The binder covers a largely helical surface of the viral A-type inclusion protein from Imperialibacter. This surface combines several methionines with aromatic and charged side chains, and it extends into a short loop.

Target sequence: MAMKMKKVVFLLFMVATATACSNEQKEQKDALMAEVMAAHDEVMPKMGELRKTAKALQAKADSLAALTDQDFSAEINTLRQTAKRIEDANEVMMEWMRQFEMPDNEAPIAEVLVYLKDQKEKIDKVKDEMLKSLEEGKALE

Starting minibinder, 89 residues: SISKFIEEQIELYNRYTDAIDKIEEAKEIVEKKGLEEDVEEEVEEIEDMLYDLSNIPTDNPEFAKLISEIESKLAELLRLIFKLMLQGK

Structure prediction before any mutation:
């Protein structure tokens, strides 16, 4: 009787710990999916502002290039390079979205977590570059 | 001033061309992911609105109003596309 109760308590403990681990992995997956969606939702509305800023920098560079009595080559290069950096950041975001594929529903949860962690790191870097290039571009306006 | 007015017209036109580029980019993703039927109505609505906008001068107040609506719907479409991708499409 006492030995059977110890085995039952041990089995219930093992079941409870296994269930807790499974719940933790699902919660981690749900959290990562929410974080990736939040990063997407933060930067996608800013793409218009990035394009507007890039166009403003190119227009300023064009205006300086039209002034034939002075050499603005360094300023023009900075404006055009920053505008290109901004446009490239927008394109990297769209390319990230094109390449993103949620793993198969039958994929092991551990593999799904590795993929989502990797994708979260990637979209965070894209977001940081979008925001940094925008800040730099606005300073040159 | 006349300079400020002209700049505003150029910006409105740039928003229009940006919206055209964005719907085409969204359609490329939709095709790559096989989501055409899932977002058919949203895409068609935006394209119809862009066609209507193409017949409106930038200095008509309706232009600014309609392009703002289109930009909002594009943001919603891209969010919907990504939501469907997260669901395993």
């Amino acid at each position: 009787m006492a030995m059977k109760m110890k085995k039952v308590v041990f089995l219930l403990f093992m079941v409870a710990t296994a269930t807790a681990c499974s719940n933790e992995q699902k919660e981690q997956k749900d959290a990562l999916m929410a974080e990736v969606m939040a990063a997407h939702d933060e930067v996608m509305p800013k793409m218009g502002e990035l394009r507007k800023t890039a166009k403003a920098l190119q227009a300023k560079a064009d205006s300086l290039a039209a002034l034939t009595d002075q050499d603005f080559s360094a300023e023009i290069n900075t404006l055009r390079q920053t505008a290109k950096r901004i446009e490239d950041a927008n394109e990297v975001m769209m390319e990230w979205m094109r390449q993103f594929e949620m793993p198969d529903n039958e994929a092991p949860i551990a593999e799904v977590l590795v993929y989502l962690k990797d994708q979260k790191e990637k979209i965070d870097k894209v977001k940081d570059e979008m925001l940094k290039s925008l800040e730099e571009g606005k300073a040159l306006e | 001033s006349i300079s400020k007015f002209i700049e505003e017209q150029i910006e409105l036109y740039n928003r229009y061309t940006d919206a055209i580029d964005k719907i085409e980019e969204a359609k490329e993703i939709v095709e790559k992911k096989g989501l055409e039927e899932d977002v058919e109505e949203e895409v068609e609505e935006i394209e119809d609105m862009l066609y209507d906008l193409s017949n409106i001068p930038t200095d008509n107040p309706e232009f600014a109003k309609l392009i703002s609506e289109i930009e909002s719907k594009l943001a919603e479409l891209l969010r919907l596309i990504f939501k469907l991708m997260l669901q395993g499409k």

Binder helix 1 runs from target Arg51, Lys52 and Lys55 toward Arg98 and Glu101, while helix 3 lies across target Met37, Met44, Trp96, Met97 and Phe100. All structures and outcomes described here are model predictions, not experimental findings. Each design introduces swaps into the parent sequence, the best binder up to that point.

## Design 1

Lys33Ile + Leu78Ile alters both contacting helices. Binder Lys33 hydrogen-bonds to the backbone of target Arg98 and Phe100 and forms a salt bridge with Glu101; binder Leu78 touches target Met44. Predicted affinity falls sharply, and no reliable complex emerges. Isoleucine cannot make lysine's polar contacts, although either swap could be responsible.

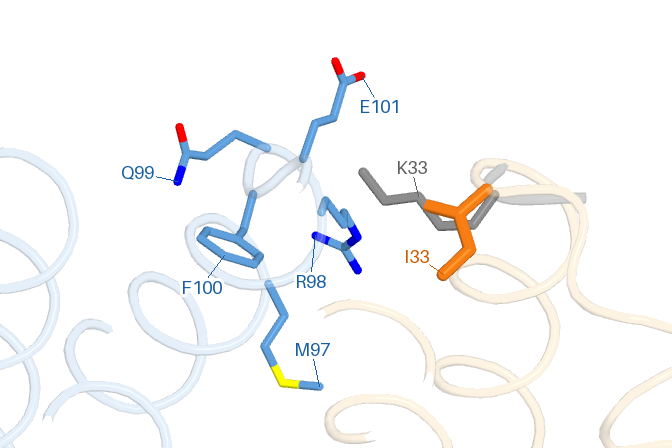
Lys33Ile near target Arg98, Phe100 and Glu101, with the old side chain gray, the new one orange and target residues blue. Dashes in these pictures mark polar contacts in a single prediction; the text goes by what most predictions agree on, which may be fewer bonds.

## Design 2

Glu25Asp + Phe82Tyr replaces a glutamate near target Glu91 and Met94, and a phenylalanine nestled among target Val36, Met37, His40, Trp96, Met97 and Phe100. The result is a much poorer predicted binder, with uncertain placement. This mostly nonpolar pocket may disfavor a hydroxyl, but the swaps are not separated.

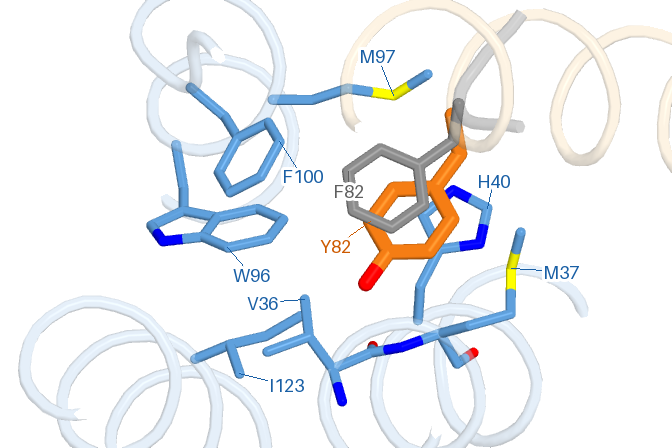
Phe82Tyr overlaid on the parent pose, among target Met37, Trp96 and Phe100.

## Design 3

Asp21Ser removes an aspartate that pairs with target Arg51. Predicted affinity is essentially unchanged, and the parent sequence stays. Serine finds no stable partner and a few other contacts shift, so this salt bridge appears dispensable.

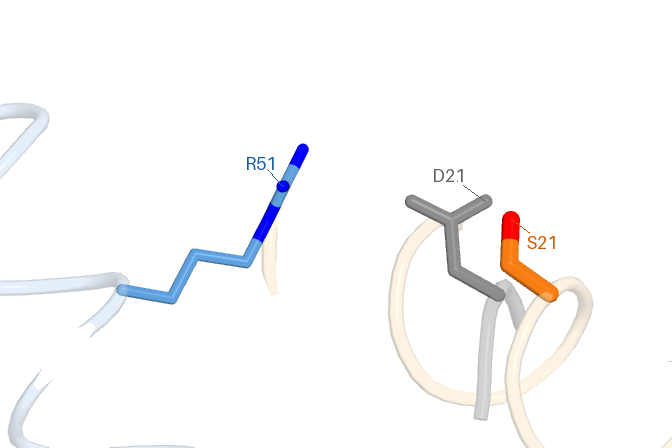
Asp21Ser beside target Arg51.

## Design 4

Ile29Val trims a side chain resting against target Met97 and Arg98. Predicted affinity decreases greatly. Valine only grazes these residues, while binder Lys33 loses its salt bridge to target Glu101 and binder Phe82 loses contact with target Met97. Isoleucine's extra carbon may help seat both helices.

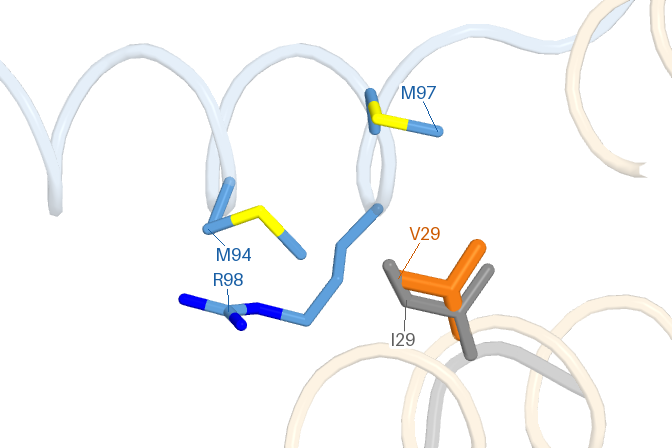
Ile29Val beside target Met94, Met97 and Arg98.

## Design 5

Phe82His changes only the ring in the pocket around target Trp96 and Phe100. This design is far inferior by the score and cannot be placed reliably. Histidine is aromatic but polar, suggesting that the pocket needs hydrophobicity.

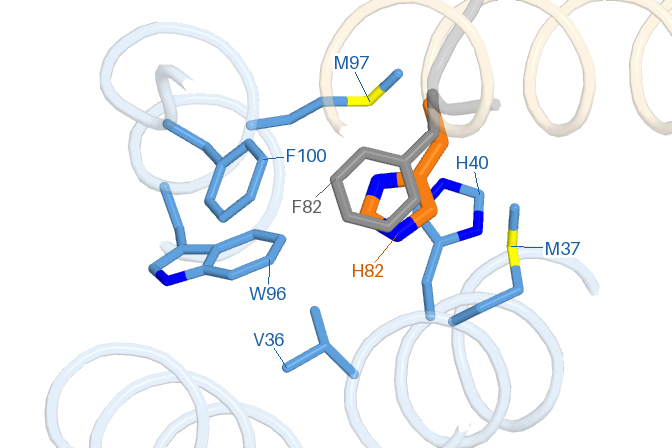
Phe82His overlaid on the parent pose, among target His40, Trp96 and Phe100.

## Design 6

Met85Arg + Leu86Tyr replaces two residues that share target Phe100 and also touch target Met97 and Met37, respectively. The pair is expected to reduce affinity severely, and the binding mode is unresolved. Added charge, added bulk or both may disturb this nonpolar patch.

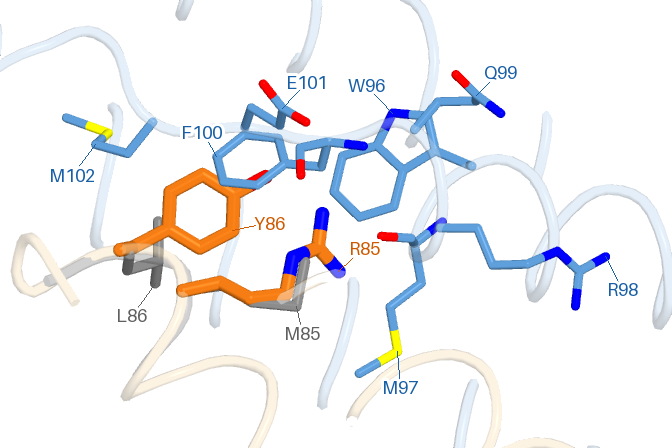
Met85Arg + Leu86Tyr overlaid on the parent pose, near target Met97, Phe100 and Met102.

## Design 7

In Arg79Tyr + Ile81Val, the outgoing arginine contacts target Met37 and pairs with Asp41, and the isoleucine meets target Met97. Predicted affinity falls steeply, leaving no dependable structure. Losing the charge pair or shortening the hydrophobic side chain could each contribute.

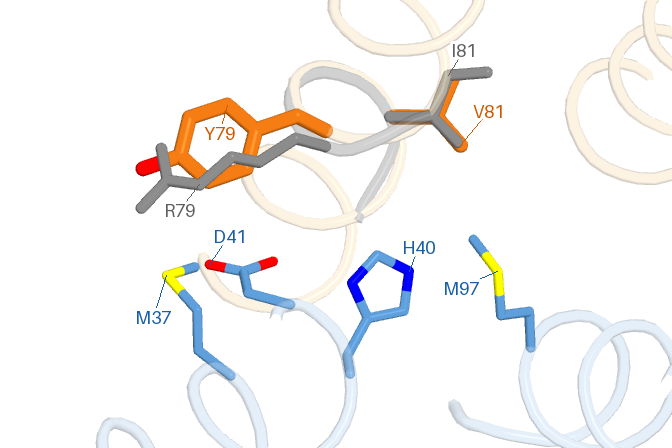
Arg79Tyr + Ile81Val near target Met37, Asp41 and Met97.

## Design 8

Asp18Ser + Phe82Glu exchanges an aspartate that bridges target Arg51 and Lys55, along with the pocket phenylalanine. A far poorer predicted binder results, with no trustworthy orientation. Burying a carboxylate is probably costly, though the missing salt bridges may also matter.

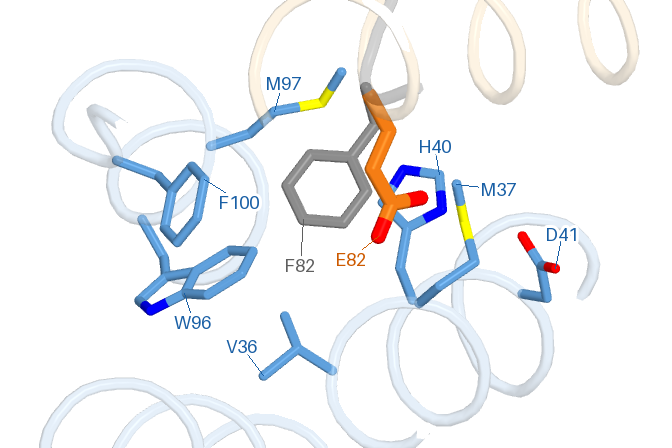
Phe82Glu overlaid on the parent pose, near target His40, Asp41 and Trp96.

## Design 9

Phe82Asn substitutes a small amide for the ring between target Met37, Trp96 and Phe100. Predicted affinity decreases sharply, and the complex is poorly defined. As with histidine, a polar group seems unable to replace nonpolar packing.

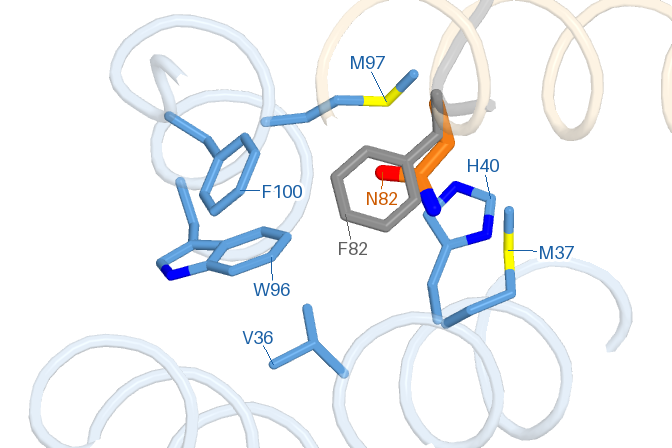
Phe82Asn overlaid on the parent pose, among target Met37, Trp96 and Phe100.

## Design 10

Glu28Asp + Leu86Lys changes a glutamate that brushes target Arg98 and a leucine lying against target Met37 and Phe100. By the score, the design is greatly inferior. The binder docks differently: its Asp28 has no lasting contact, while its Lys86 touches target Met102 and hydrogen-bonds to the backbone of Met97, Arg98 and Phe100. The charged group may favor these polar partners over leucine's former site.

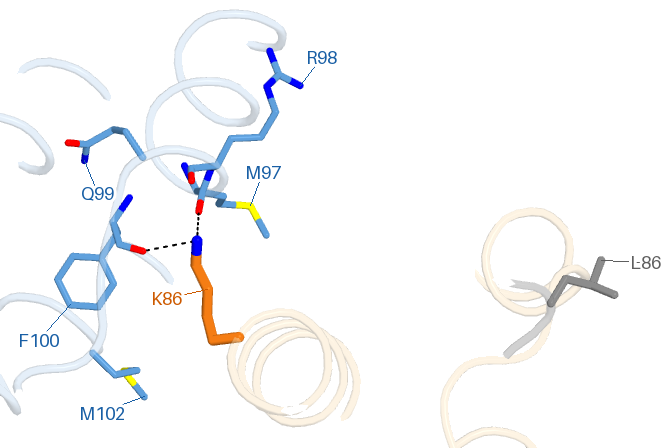
Leu86Lys near target Met97, Arg98, Phe100 and Met102, with the old binder overlaid on the new pose.

## Design 11

Glu11Lys + Lys22Asp reverses two charges. Binder Glu11 pairs with target Lys52, whereas binder Lys22 only skims target Met44, Met47 and Gly48. Predicted affinity falls. The new lysine has no steady partner, although binder Asp22 and Glu25 gain salt bridges to target Arg51 and Arg98, respectively. Losing the Lys52 pairing may outweigh these gains.

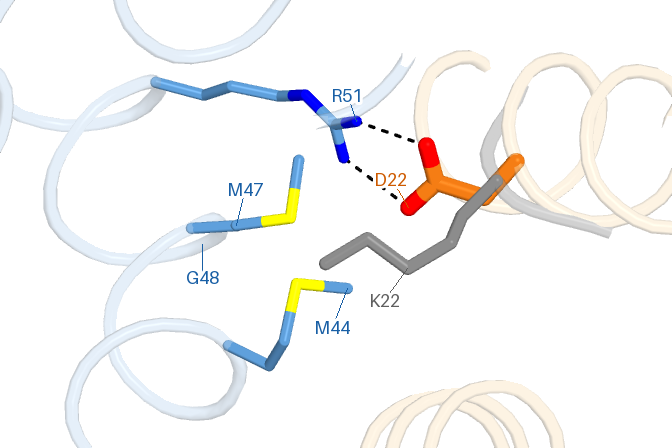
Lys22Asp near target Met44, Met47, Gly48 and Arg51.

## Design 12

Leu86Lys, now alone, replaces the leucine contacting target Met37 and Phe100. It is expected to reduce affinity strongly, and no convincing arrangement is found. Lysine therefore suffices for a large loss, probably because its charge suits these hydrophobic neighbors poorly.

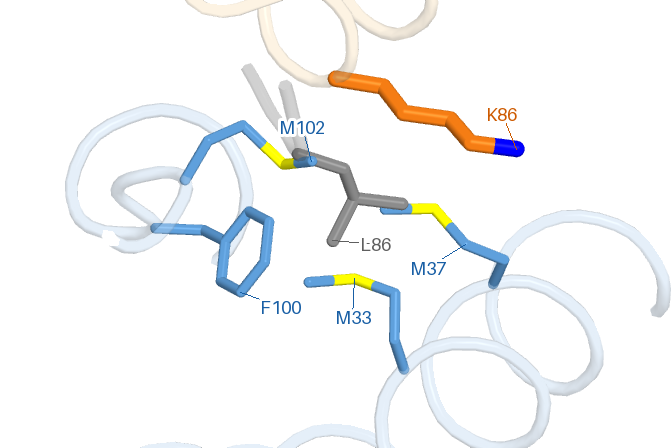
Leu86Lys near target Met33, Met37 and Phe100.

## Design 13

Lys22Leu changes the lysine lying loosely beside target Met44, Met47 and Gly48. Predicted affinity rises, and this design becomes the parent sequence. Leucine settles against target Met94, plausibly extending the hydrophobic interface where a charge contributed little.

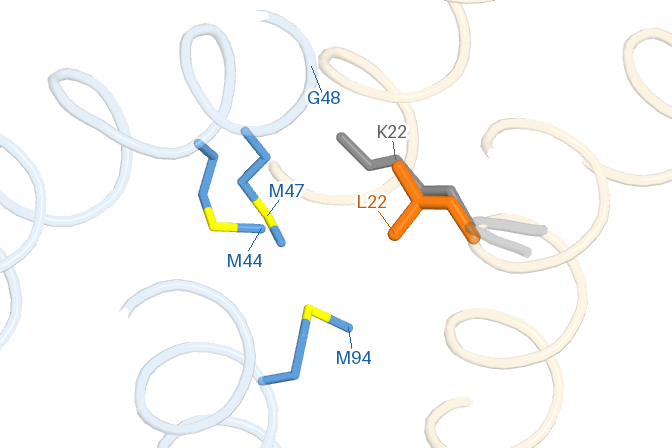
Lys22Leu among target Met44, Met47, Gly48 and Met94.

## Design 14

Leu78Tyr + Arg79Lys replaces the leucine on target Met44 and the arginine on target Met37 and Asp41. The design is superior by the score, and both swaps are carried forward. Tyrosine spans target Met44, Met94 and Met97, while lysine touches target Asp41 and Pro45 without a salt bridge. Broader coverage of the methionines is a likely benefit, though neither swap is tested alone.

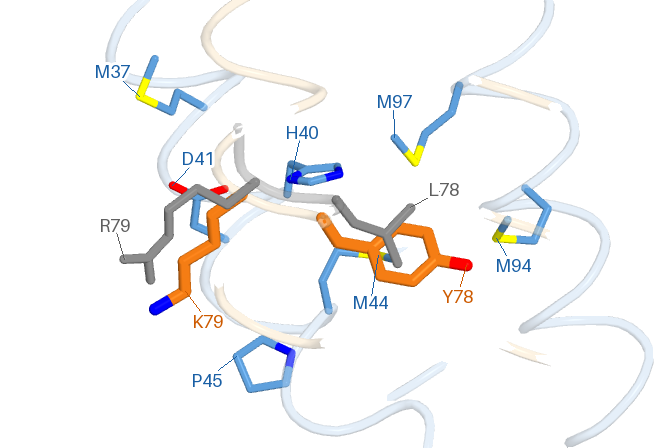
Leu78Tyr + Arg79Lys near target Asp41, Met44, Met94 and Met97.

## Design 15

Asp18Tyr + Phe82Leu exchanges the aspartate touching target Arg51 and paired with Lys55, together with the pocket phenylalanine. Predicted affinity increases, and both swaps join the parent sequence. Tyrosine lies against target Gly48 and Arg51 and hydrogen-bonds to Asn90, while other helix 1 contacts with Arg51 disappear. Leucine retains target Met37, His40, Trp96 and Phe100, suggesting that the pocket accepts a nonpolar side chain without a ring. The gain cannot be assigned to either swap.

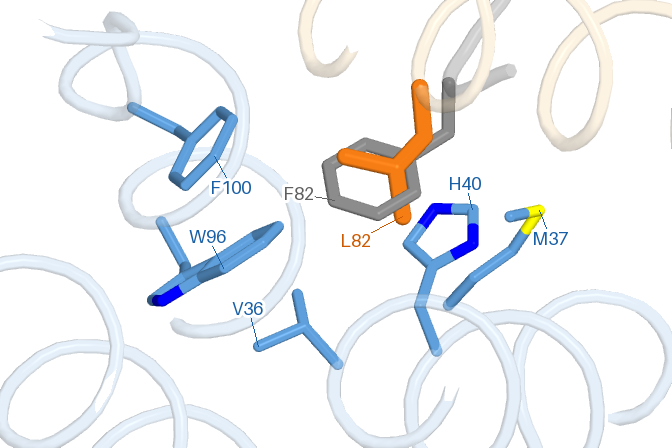
Phe82Leu among target Met37, His40, Trp96 and Phe100.

## Design 16

Ile81Tyr + Leu82His alters the isoleucine on target Met97 and the leucine now in the pocket. This is a much poorer predicted binder, lacking a reliable pose. Histidine's polarity is again a plausible cause, and tyrosine's bulk may contribute.

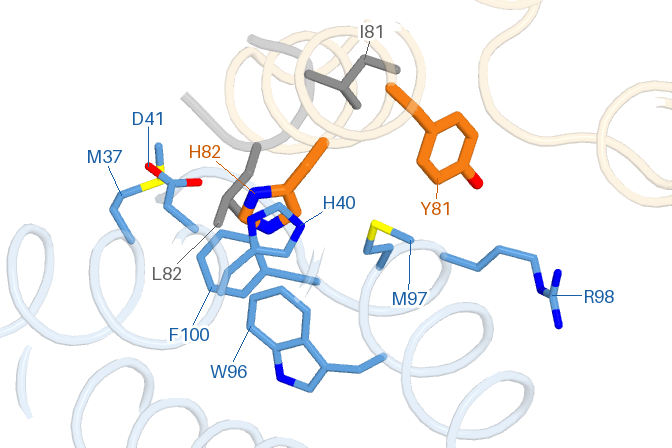
Ile81Tyr + Leu82His near target His40, Trp96 and Met97.

## Design 17

Tyr18Val + Lys79Ile replaces the tyrosine contacting target Gly48, Arg51 and Asn90, and the lysine beside target Asp41. Predicted affinity falls sharply, and the binder's position becomes uncertain. Valine cannot supply tyrosine's hydrogen bond, and isoleucine may suit an acidic neighbor poorly; either could explain the loss.

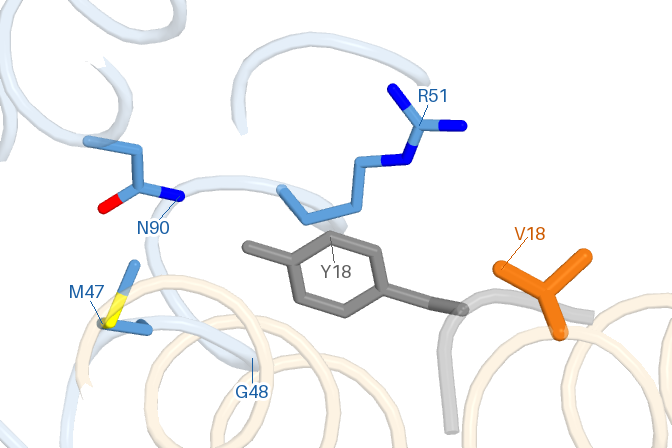
Tyr18Val overlaid on the parent pose, near target Gly48, Arg51 and Asn90.

## The resulting interface

Design 15 is the best overall and a far better predicted binder than the start. It carries Asp18Tyr + Lys22Leu + Leu78Tyr + Arg79Lys + Phe82Leu.

Final sequence: SISKFIEEQIELYNRYTYAIDLIEEAKEIVEKKGLEEDVEEEVEEIEDMLYDLSNIPTDNPEFAKLISEIESKLAELYKLILKLMLQGK

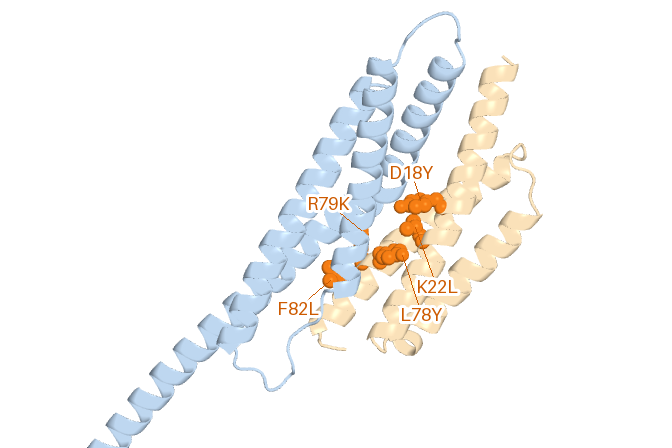
The final complex, with the target pale blue, the binder pale orange and side chains that differ from the start as orange spheres.

The predictions favor hydrophobic coverage of the target's methionines and aromatic pocket. On binder helix 3, this means leucine or phenylalanine at 82 and leucine at 86, supported by Ile81 and Met85. Binder Tyr78, favored together with Lys79, reaches across neighboring methionines. On helix 1, leucine is preferred at 22 and isoleucine at 29.

Around this core, the favored binder keeps polar links from its Glu11 to target Lys52, its Tyr18 to target Asn90, its Glu25 to target Arg98 and its Lys33 to the target backbone, although their individual contributions are untested. The predictions argue most clearly against polar side chains at binder position 82, lysine at 86 and shortening Ile29 to valine.